How does a protein grip a surface that mixes greasy side chains, aromatic rings and polar loops? It has to cover the nonpolar parts while replacing the hydrogen bonds that the polar parts give up with water. That was the problem a CHRD domain-containing protein from a Solirubrobacterales bacterium posed for a nanobody.

The target sequence: MPSRTYSVKMTGKAETPTGAPNGSASAVVTLHGKTDQVCWRFKNLKGVTDPTYAHIHKGASGTSGNIVVALSTGLNFLTKGCVASSSTLIKAIEANPHSYYVNIHSKKYTGGAVRAQL

The starting nanobody, numbered sequentially rather than by an antibody scheme: QVQLAESGGGLVQPGGSLRLSCSASGGAFSSYYMGWYRQAPGKQRELVASIITGEYASTNYADSVKGRFTISRDNVEKRVYLEMNNLKPEDTAVYYCNAFRGDRPYWGQGTQVTVSS

Predicted starting complex, target first:
């Protein structure tokens, strides 16, 4: 029952449509299968002005997908936290992580400022 | 156009219960994410509860409301509910419904909940 952790580099070029042209960030996403939690931490946000929300979406590289985890959901952007999820989703991500992506939205890039596949 | 409308607020005594309802139109109910937020005077709007629907359905709650509040979704009536039990004065706030359509958030106008003896 160990947790699974994904460390990824987020870019604006990874978003569809393309996000912030000079945007980047580091993300650490941890899946806790025993407690059904998803935890995250963002670091080194560059070129991401006025971040608003962060999510995990289901979608292959180059596609936009539905929200499957809401990470930062408040009006004040959260660079870290944990949220409840489902064992079904956690198992699905662990089985095929590259079909899921983490992103940060911003005031200017409402569809996503920076993104990385897991 | 996407429209969200909250109802069910009011004045209630401590320990009481209320059920908030959010109706969604203009495609808002097709959203995979819907949430309830609240804003007390002089404070910033905060997440109270959220629901993700579909294959990977889940709910999430702020620690301050766990065990007392329940979010639910009725696909037939196209509504999202917040059942609030054992209400406390600290729960006094305007409650807002939220949904994403595409990648944009949408908000209702809010419904006032006041918990006072």
């Amino acid at each position: 029952m160990p947790s699974r952790t994904y460390s990824v580099k987020m870019t604006g070029k990874a978003e569809t449509p393309t996000g912030a042209p000079n945007g980047s960030a580091s993300a650490v996403v941890t899946l806790h299968g025993k407690t059904d939690q998803v935890c995250w931490r963002f670091k080194n946000l560059k070129g991401v002005t006025d971040p608003t929300y962060a999510h995990i979406h289901k979608g292959a590289s180059g596609t936009s997908g539905n929200i499957v985890v809401a990470l930062s959901t408040g009006l004040n952007f959260l660079t870290k936290g944990c949220v409840a999820s489902s064992s079904t989703l956690i198992k699905a991500i662990e089985a095929n992580p590259h079909s899921y992506y983490v992103n940060i939205h911003s005031k200017k890039y409402t569809g996503g400022a920076v993104r990385a596949q897991l | 156009q996407v429209q969200l409308a909250e109802s069910g607020g009011g004045l209630v005594q401590p320990g009481g219960s209320l059920r908030l309802s959010c109706s969604a139109s203009g495609g808002a109910f097709s959203s995979y994410y819907m949430g309830w937020y609240r804003q007390a005077p002089g404070k910033q709007r905060e997440l109270v509860a959220s629901i993700i629907t579909g294959e990977y359905a889940s709910t999430n709650y702020a620690d301050s409301v766990k065990g007392r509040f329940t979010i639910s979704r009725d696909n037939v009536e196209k509504r999202v509910y917040l059942e609030m039990n054992n209400l406390k004065p600290e729960d006094t706030a305007v409650y807002y419904c939220n949904a994403f359509r595409g990648d944009r958030p949408y908000w209702g106008q809010g419904t006032q909940v006041t918990v006072s003896s």

Every structure and outcome here came from a structural model, so these are plausible predictions that no experiment has checked. Each round edited the best nanobody so far, called the parent. Edited residues always belong to the binder, and the partners they touch belong to the target.

## Round 1

We began with Y32F/D103N/R104E. In CDR1, Y32 lay against the target's N66; in CDR3, D103 touched T110 and G111, and R104 grazed T110.

The result was a predicted gain, and this became the parent. F32 stayed against N66, N103 hydrogen-bonded to S64 and the T16 backbone, and E104 bonded to T110 and the G111 backbone. Better pairing with these polar loops probably helped, though no edit was tested alone.

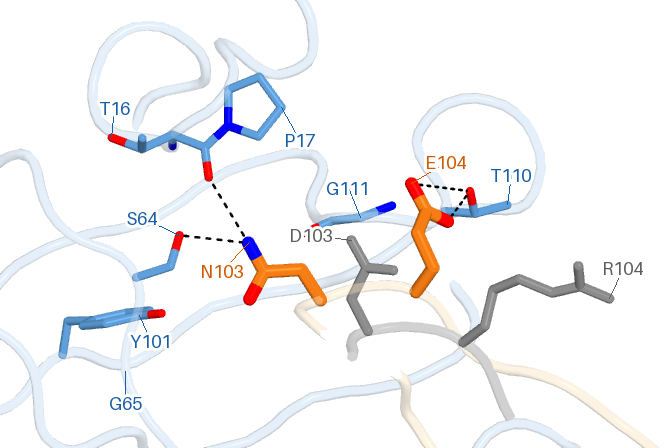
D103N/R104E near the target's T16, S64, T110 and G111, with old side chains gray, new ones orange and target residues blue. Here and below, any dashes link polar atoms that lie close in one sampled model; the text follows the consensus of the predictions, so the two can differ.

## Round 2

Next came F32H/Y56R/P105W. F32 touched the target's N66, Y56 in CDR2 covered T88, L89 and A92, and P105 in CDR3 met Y53 and T110.

This variant ranked lower. H32 added a hydrogen bond to N66 and W105 reached H55 and I67, but R56 lost A92. The binder also shifted, pulling its framework Y37 off the target's T73, perhaps to accommodate the larger side chains.

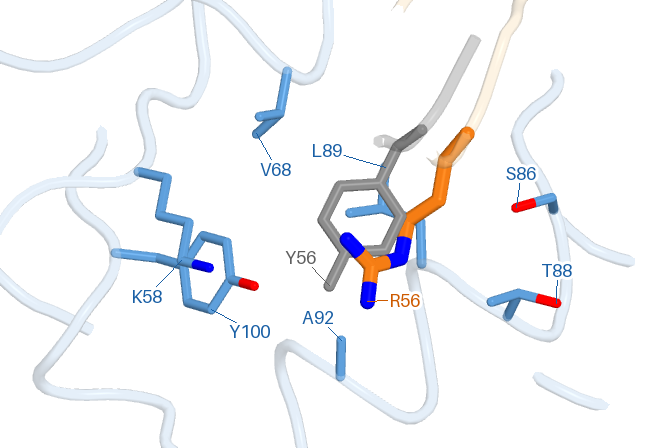
Y56R beside the target's T88, L89 and A92.

## Round 3

F32E/Y56R/F100I replaced three aromatics: F32 at the target's N66, Y56 at T88, L89 and A92, and CDR3's F100, nestled against Y53, H55 and I67.

A large predicted loss followed, and the model could not place the binder reliably. Removing so much ring surface while adding charges was a plausible cause.

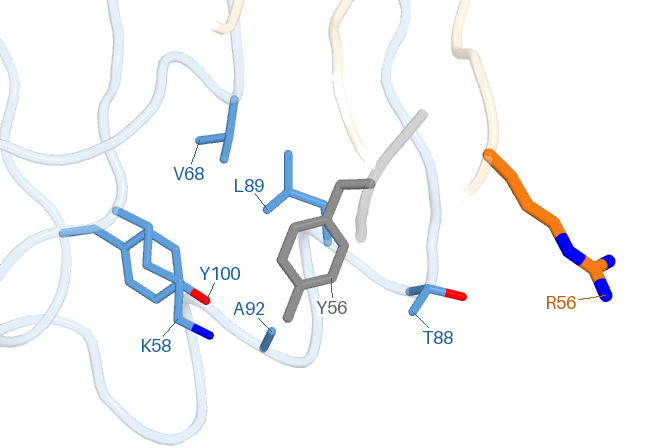
Y56R, laid onto the parent's pose, near the target's T88, L89 and A92.

## Round 4

I52L altered a CDR2 residue resting on the target's V68 and V69.

It ranked lower. Leucine kept V68 but exchanged V69 for I67. Since the two isomers are similarly greasy, the position of the branch probably mattered against this strand.

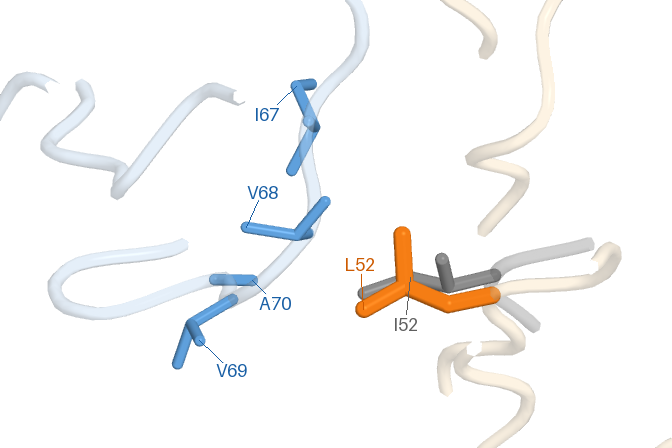
I52L against the target's I67, V68 and V69.

## Round 5

N103L replaced the asparagine that bonded to the target's S64 and T16 backbone and touched G111.

The outcome was a predicted loss. Leucine kept only G111, while the binder's E104 lost its bond to the G111 backbone and P105 left T110. The amide apparently both satisfied polar partners and positioned the neighboring loop residues.

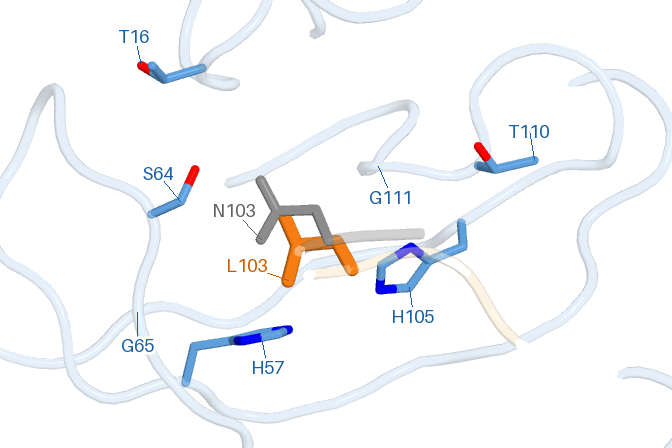
N103L among the target's T16, S64 and G111.

## Round 6

In E55G/N103P/P105D, CDR2's E55 had formed a salt bridge with the target's K58, N103 had bonded to T16 and S64, and P105 had touched Y53 and T110.

The design ranked far lower, with no dependable binding arrangement. Glycine cannot form a salt bridge, and moving a proline may have reshaped CDR3, but the effects could not be separated.

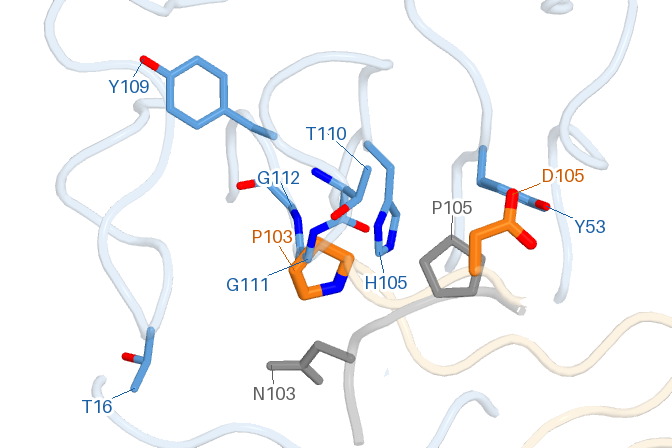
N103P/P105D, laid onto the parent's pose, near the target's T16, Y53 and T110.

## Round 7

Y33M/Y56I/N103V touched all three CDRs. Y33 lay on the target's I67 and A70, Y56 on T88, L89 and A92, and N103 bonded to T16 and S64.

Here the predicted loss was large, and the binder's placement uncertain. Valine, like leucine earlier, lacked the amide at 103, which may have been part of the cause.

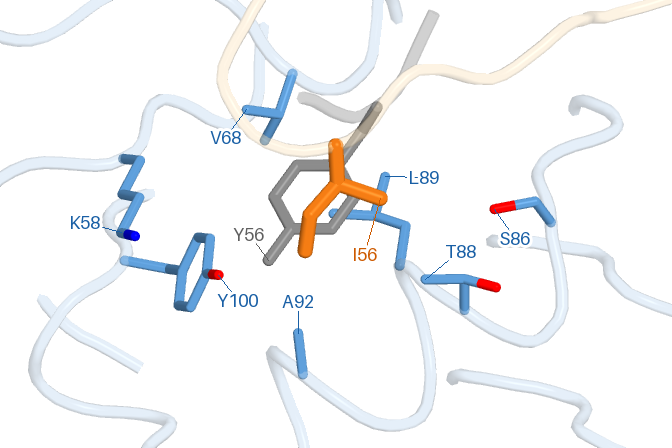
Y56I near the target's T88, L89 and A92.

## Round 8

E55S/Y56D/F100L changed the salt-bridge partner of the target's K58, the tyrosine over T88, L89 and A92, and the ring against Y53, H55 and I67.

It ranked far lower, and no trustworthy complex emerged. Aspartate would likely be costly to bury beside L89, although either accompanying edit could also have contributed.

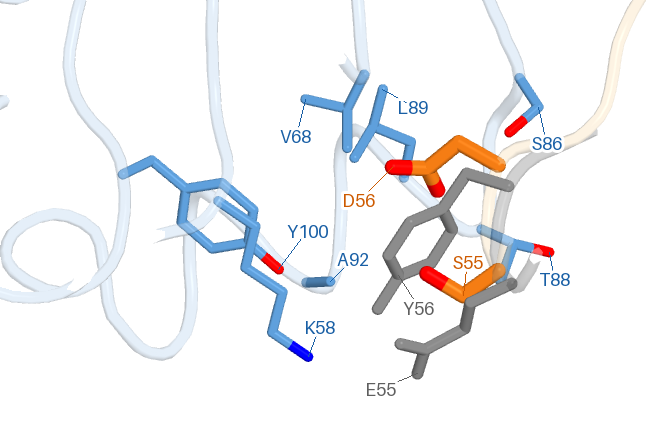
E55S/Y56D, laid onto the parent's pose, near the target's K58, T88 and L89.

## Round 9

Then came Y56H/N98D/F100P. Y56 covered the target's T88, L89 and A92, N98 in CDR3 skimmed Y53, and F100 sat against Y53, H55 and I67.

The combination brought a predicted loss. H56 bonded to T88 and the L89 backbone, and D98 to Y53, but P100 only brushed H55 and I67. The binder shifted, breaking its bonds from N103 to S64 and E104 to T110. The new hydrogen bonds apparently did not compensate.

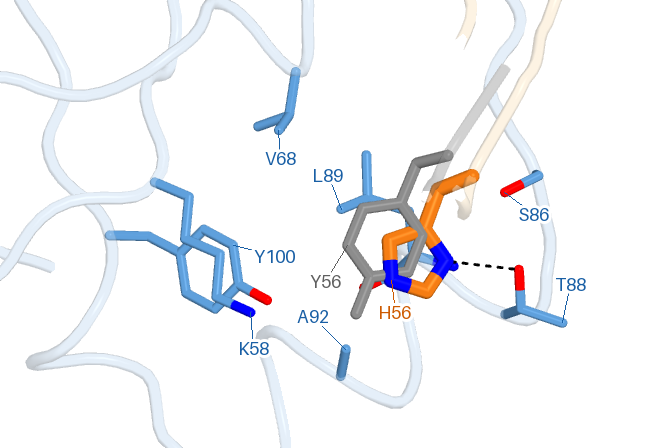
Y56H beside the target's T88, L89 and A92.

## Round 10

Y56Q changed only the tyrosine lying across the target's T88, L89 and A92.

The variant ranked lower. Glutamine still reached T88 and L89, but not A92. A flexible, polar side chain was probably a poorer cover for this largely nonpolar patch.

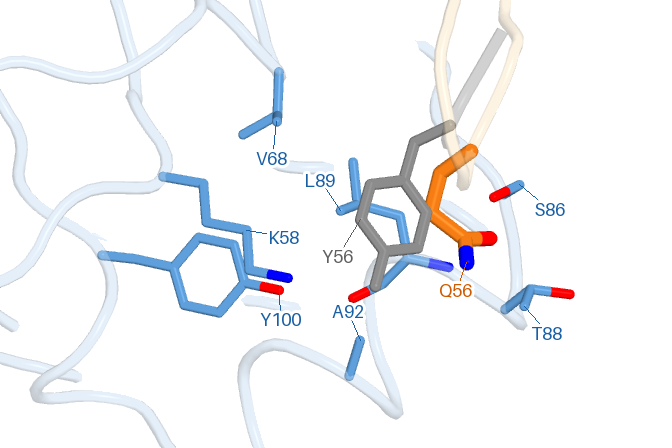
Y56Q beside the target's T88, L89 and A92.

## Round 11

A57P changed a CDR2 alanine that had no lasting contact with the target.

It ranked higher and became the parent. Proline made no steady contact either, so contacts did not explain the gain. It may have stiffened CDR2 in a useful shape.

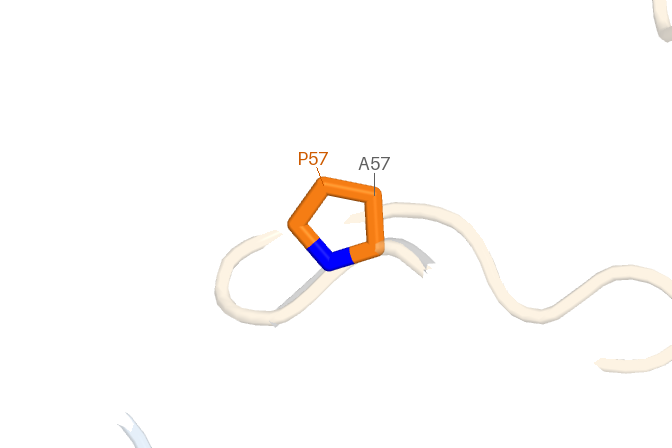
A57P, with no target residue close enough to draw.

## Round 12

F32H/N98Y/N103W came next. In the new parent, F32 touched the target's N66, N98 hydrogen-bonded to Y53, and N103 bonded to S64 and touched G111.

The model predicted a large loss. H32 kept N66, Y98 merely grazed Y53 and T73, and W103 leaned on H105, T110 and G111, while the binder's E104 left T110. Bulk seemed a poor substitute for the lost hydrogen bonds.

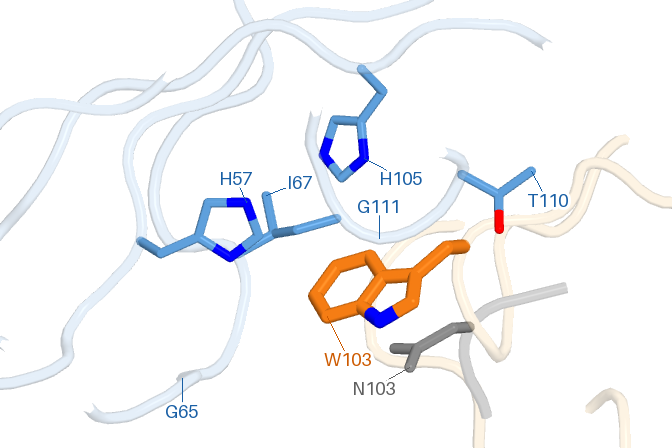
N103W, with the parent laid onto the new pose, near the target's H105, T110 and G111.

## Round 13

F32V/Y33F/Y56L edited the residues touching, in turn, the target's N66, its I67 and A70, and its T88, L89 and A92.

This design ranked far lower. V32 and F33 retained those partners, L56 traded T88 for the target's Y100, and the binder's I52 lost V69 and Y37 lost L75. Such modest contact changes did not explain so large a drop.

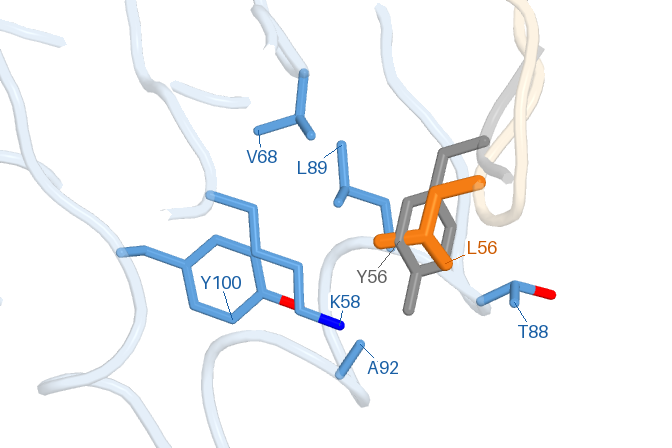
Y56L near the target's L89, A92 and Y100.

## Round 14

With Y33W/E55D/F100P, the old contacts were Y33 on the target's I67 and A70, E55's salt bridge to K58, and F100 on Y53, H55 and I67.

A predicted loss resulted. W33 additionally reached Y53 and T73, but the shorter D55 scarcely met K58, and P100 lost I67. The binder's N103 and E104 also lost their bonds to S64 and T110. These losses probably outweighed the broader tryptophan contact.

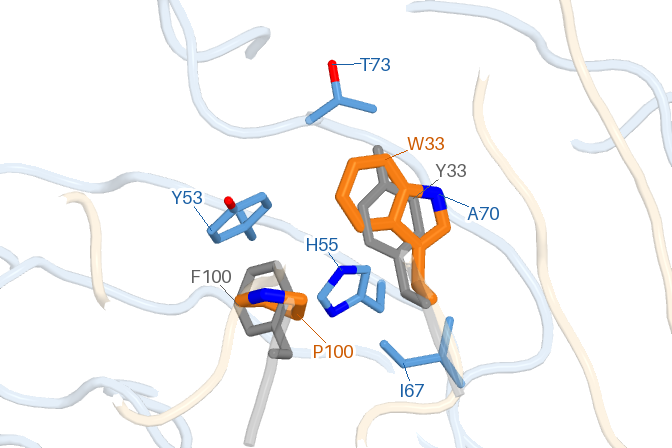
Y33W/F100P, with the parent laid onto the new pose, near the target's Y53, H55, I67 and A70.

## Round 15

F32W/Y56V/N98I replaced the ring at the target's N66, the tyrosine over T88, L89 and A92, and the asparagine bonded to Y53.

The set gave a predicted gain and was carried forward. W32 made a backbone hydrogen bond with N66 and extended to V68, V56 kept T88 and L89, and I98 only brushed Y53. The binder's F100 also reached the target's H105. Broader coverage of the strands may have helped, but no single edit could take the credit.

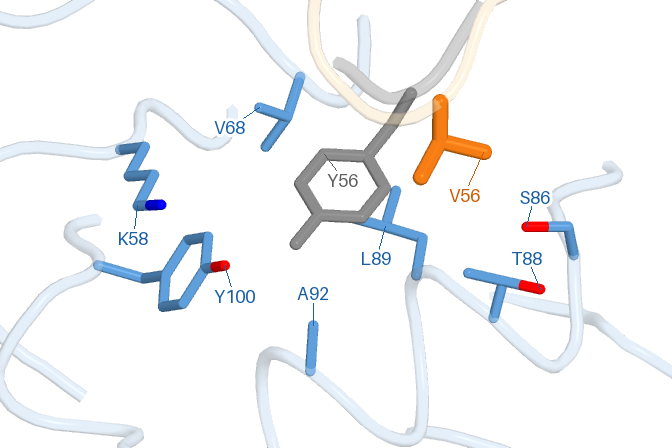
Y56V beside the target's T88 and L89.

## Round 16

E55L/F100R/N103Q replaced the salt-bridge partner of the target's K58 and the ring against Y53, H55, I67 and H105. It also lengthened N103, which now bonded to the target's E15, T16, S64, Y101, H105 and G111.

The variant ranked far lower, without a credible docked structure. Disturbing a charge pair, an aromatic contact and a polar network together was probably too much.

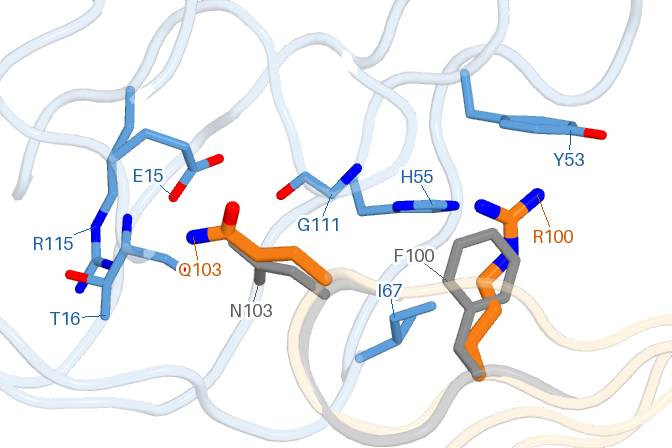
F100R/N103Q, laid onto the parent's pose, near the target's E15, T16, Y53, H55 and I67.

## What the target asked for

The best design came from round 15. It carried Y32W/Y56V/A57P/N98I/D103N/R104E relative to the start and ranked far higher, with a confidently modelled interface.

Its sequence: QVQLAESGGGLVQPGGSLRLSCSASGGAFSSWYMGWYRQAPGKQRELVASIITGEVPSTNYADSVKGRFTISRDNVEKRVYLEMNNLKPEDTAVYYCIAFRGNEPYWGQGTQVTVSS

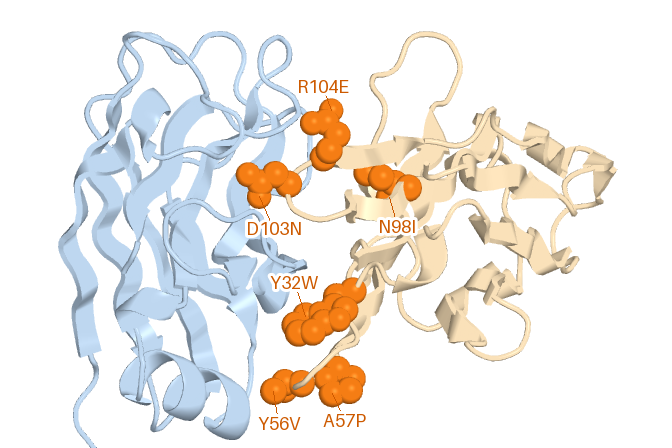
The final complex, with the target pale blue, the binder pale orange and side chains that differ from the start as orange spheres.

Along the target's strands, the predictions favored nonpolar cover: a large aromatic at binder position 32 against N66 and V68, Y33 against I67, isoleucine at 52 on V68, and phenylalanine at 100 against Y53, H55, I67 and H105. The binder's framework Y37 and L47 added support at the target's T73. Tyrosine or valine at 56 suited the target's T88 and L89, with proline favored next door at 57.

At the polar edges, they favored asparagine at binder position 103 among the target's T16, S64 and G111, glutamate at 104 for T110, and glutamate at 55 opposite K58.

The clearest things to avoid, each tested alone, were leucine at binder position 52 or 103 and glutamine at 56. Every variant that replaced the binder's E55 or F100, or put a charge at 56, also ranked lower, though always alongside other edits.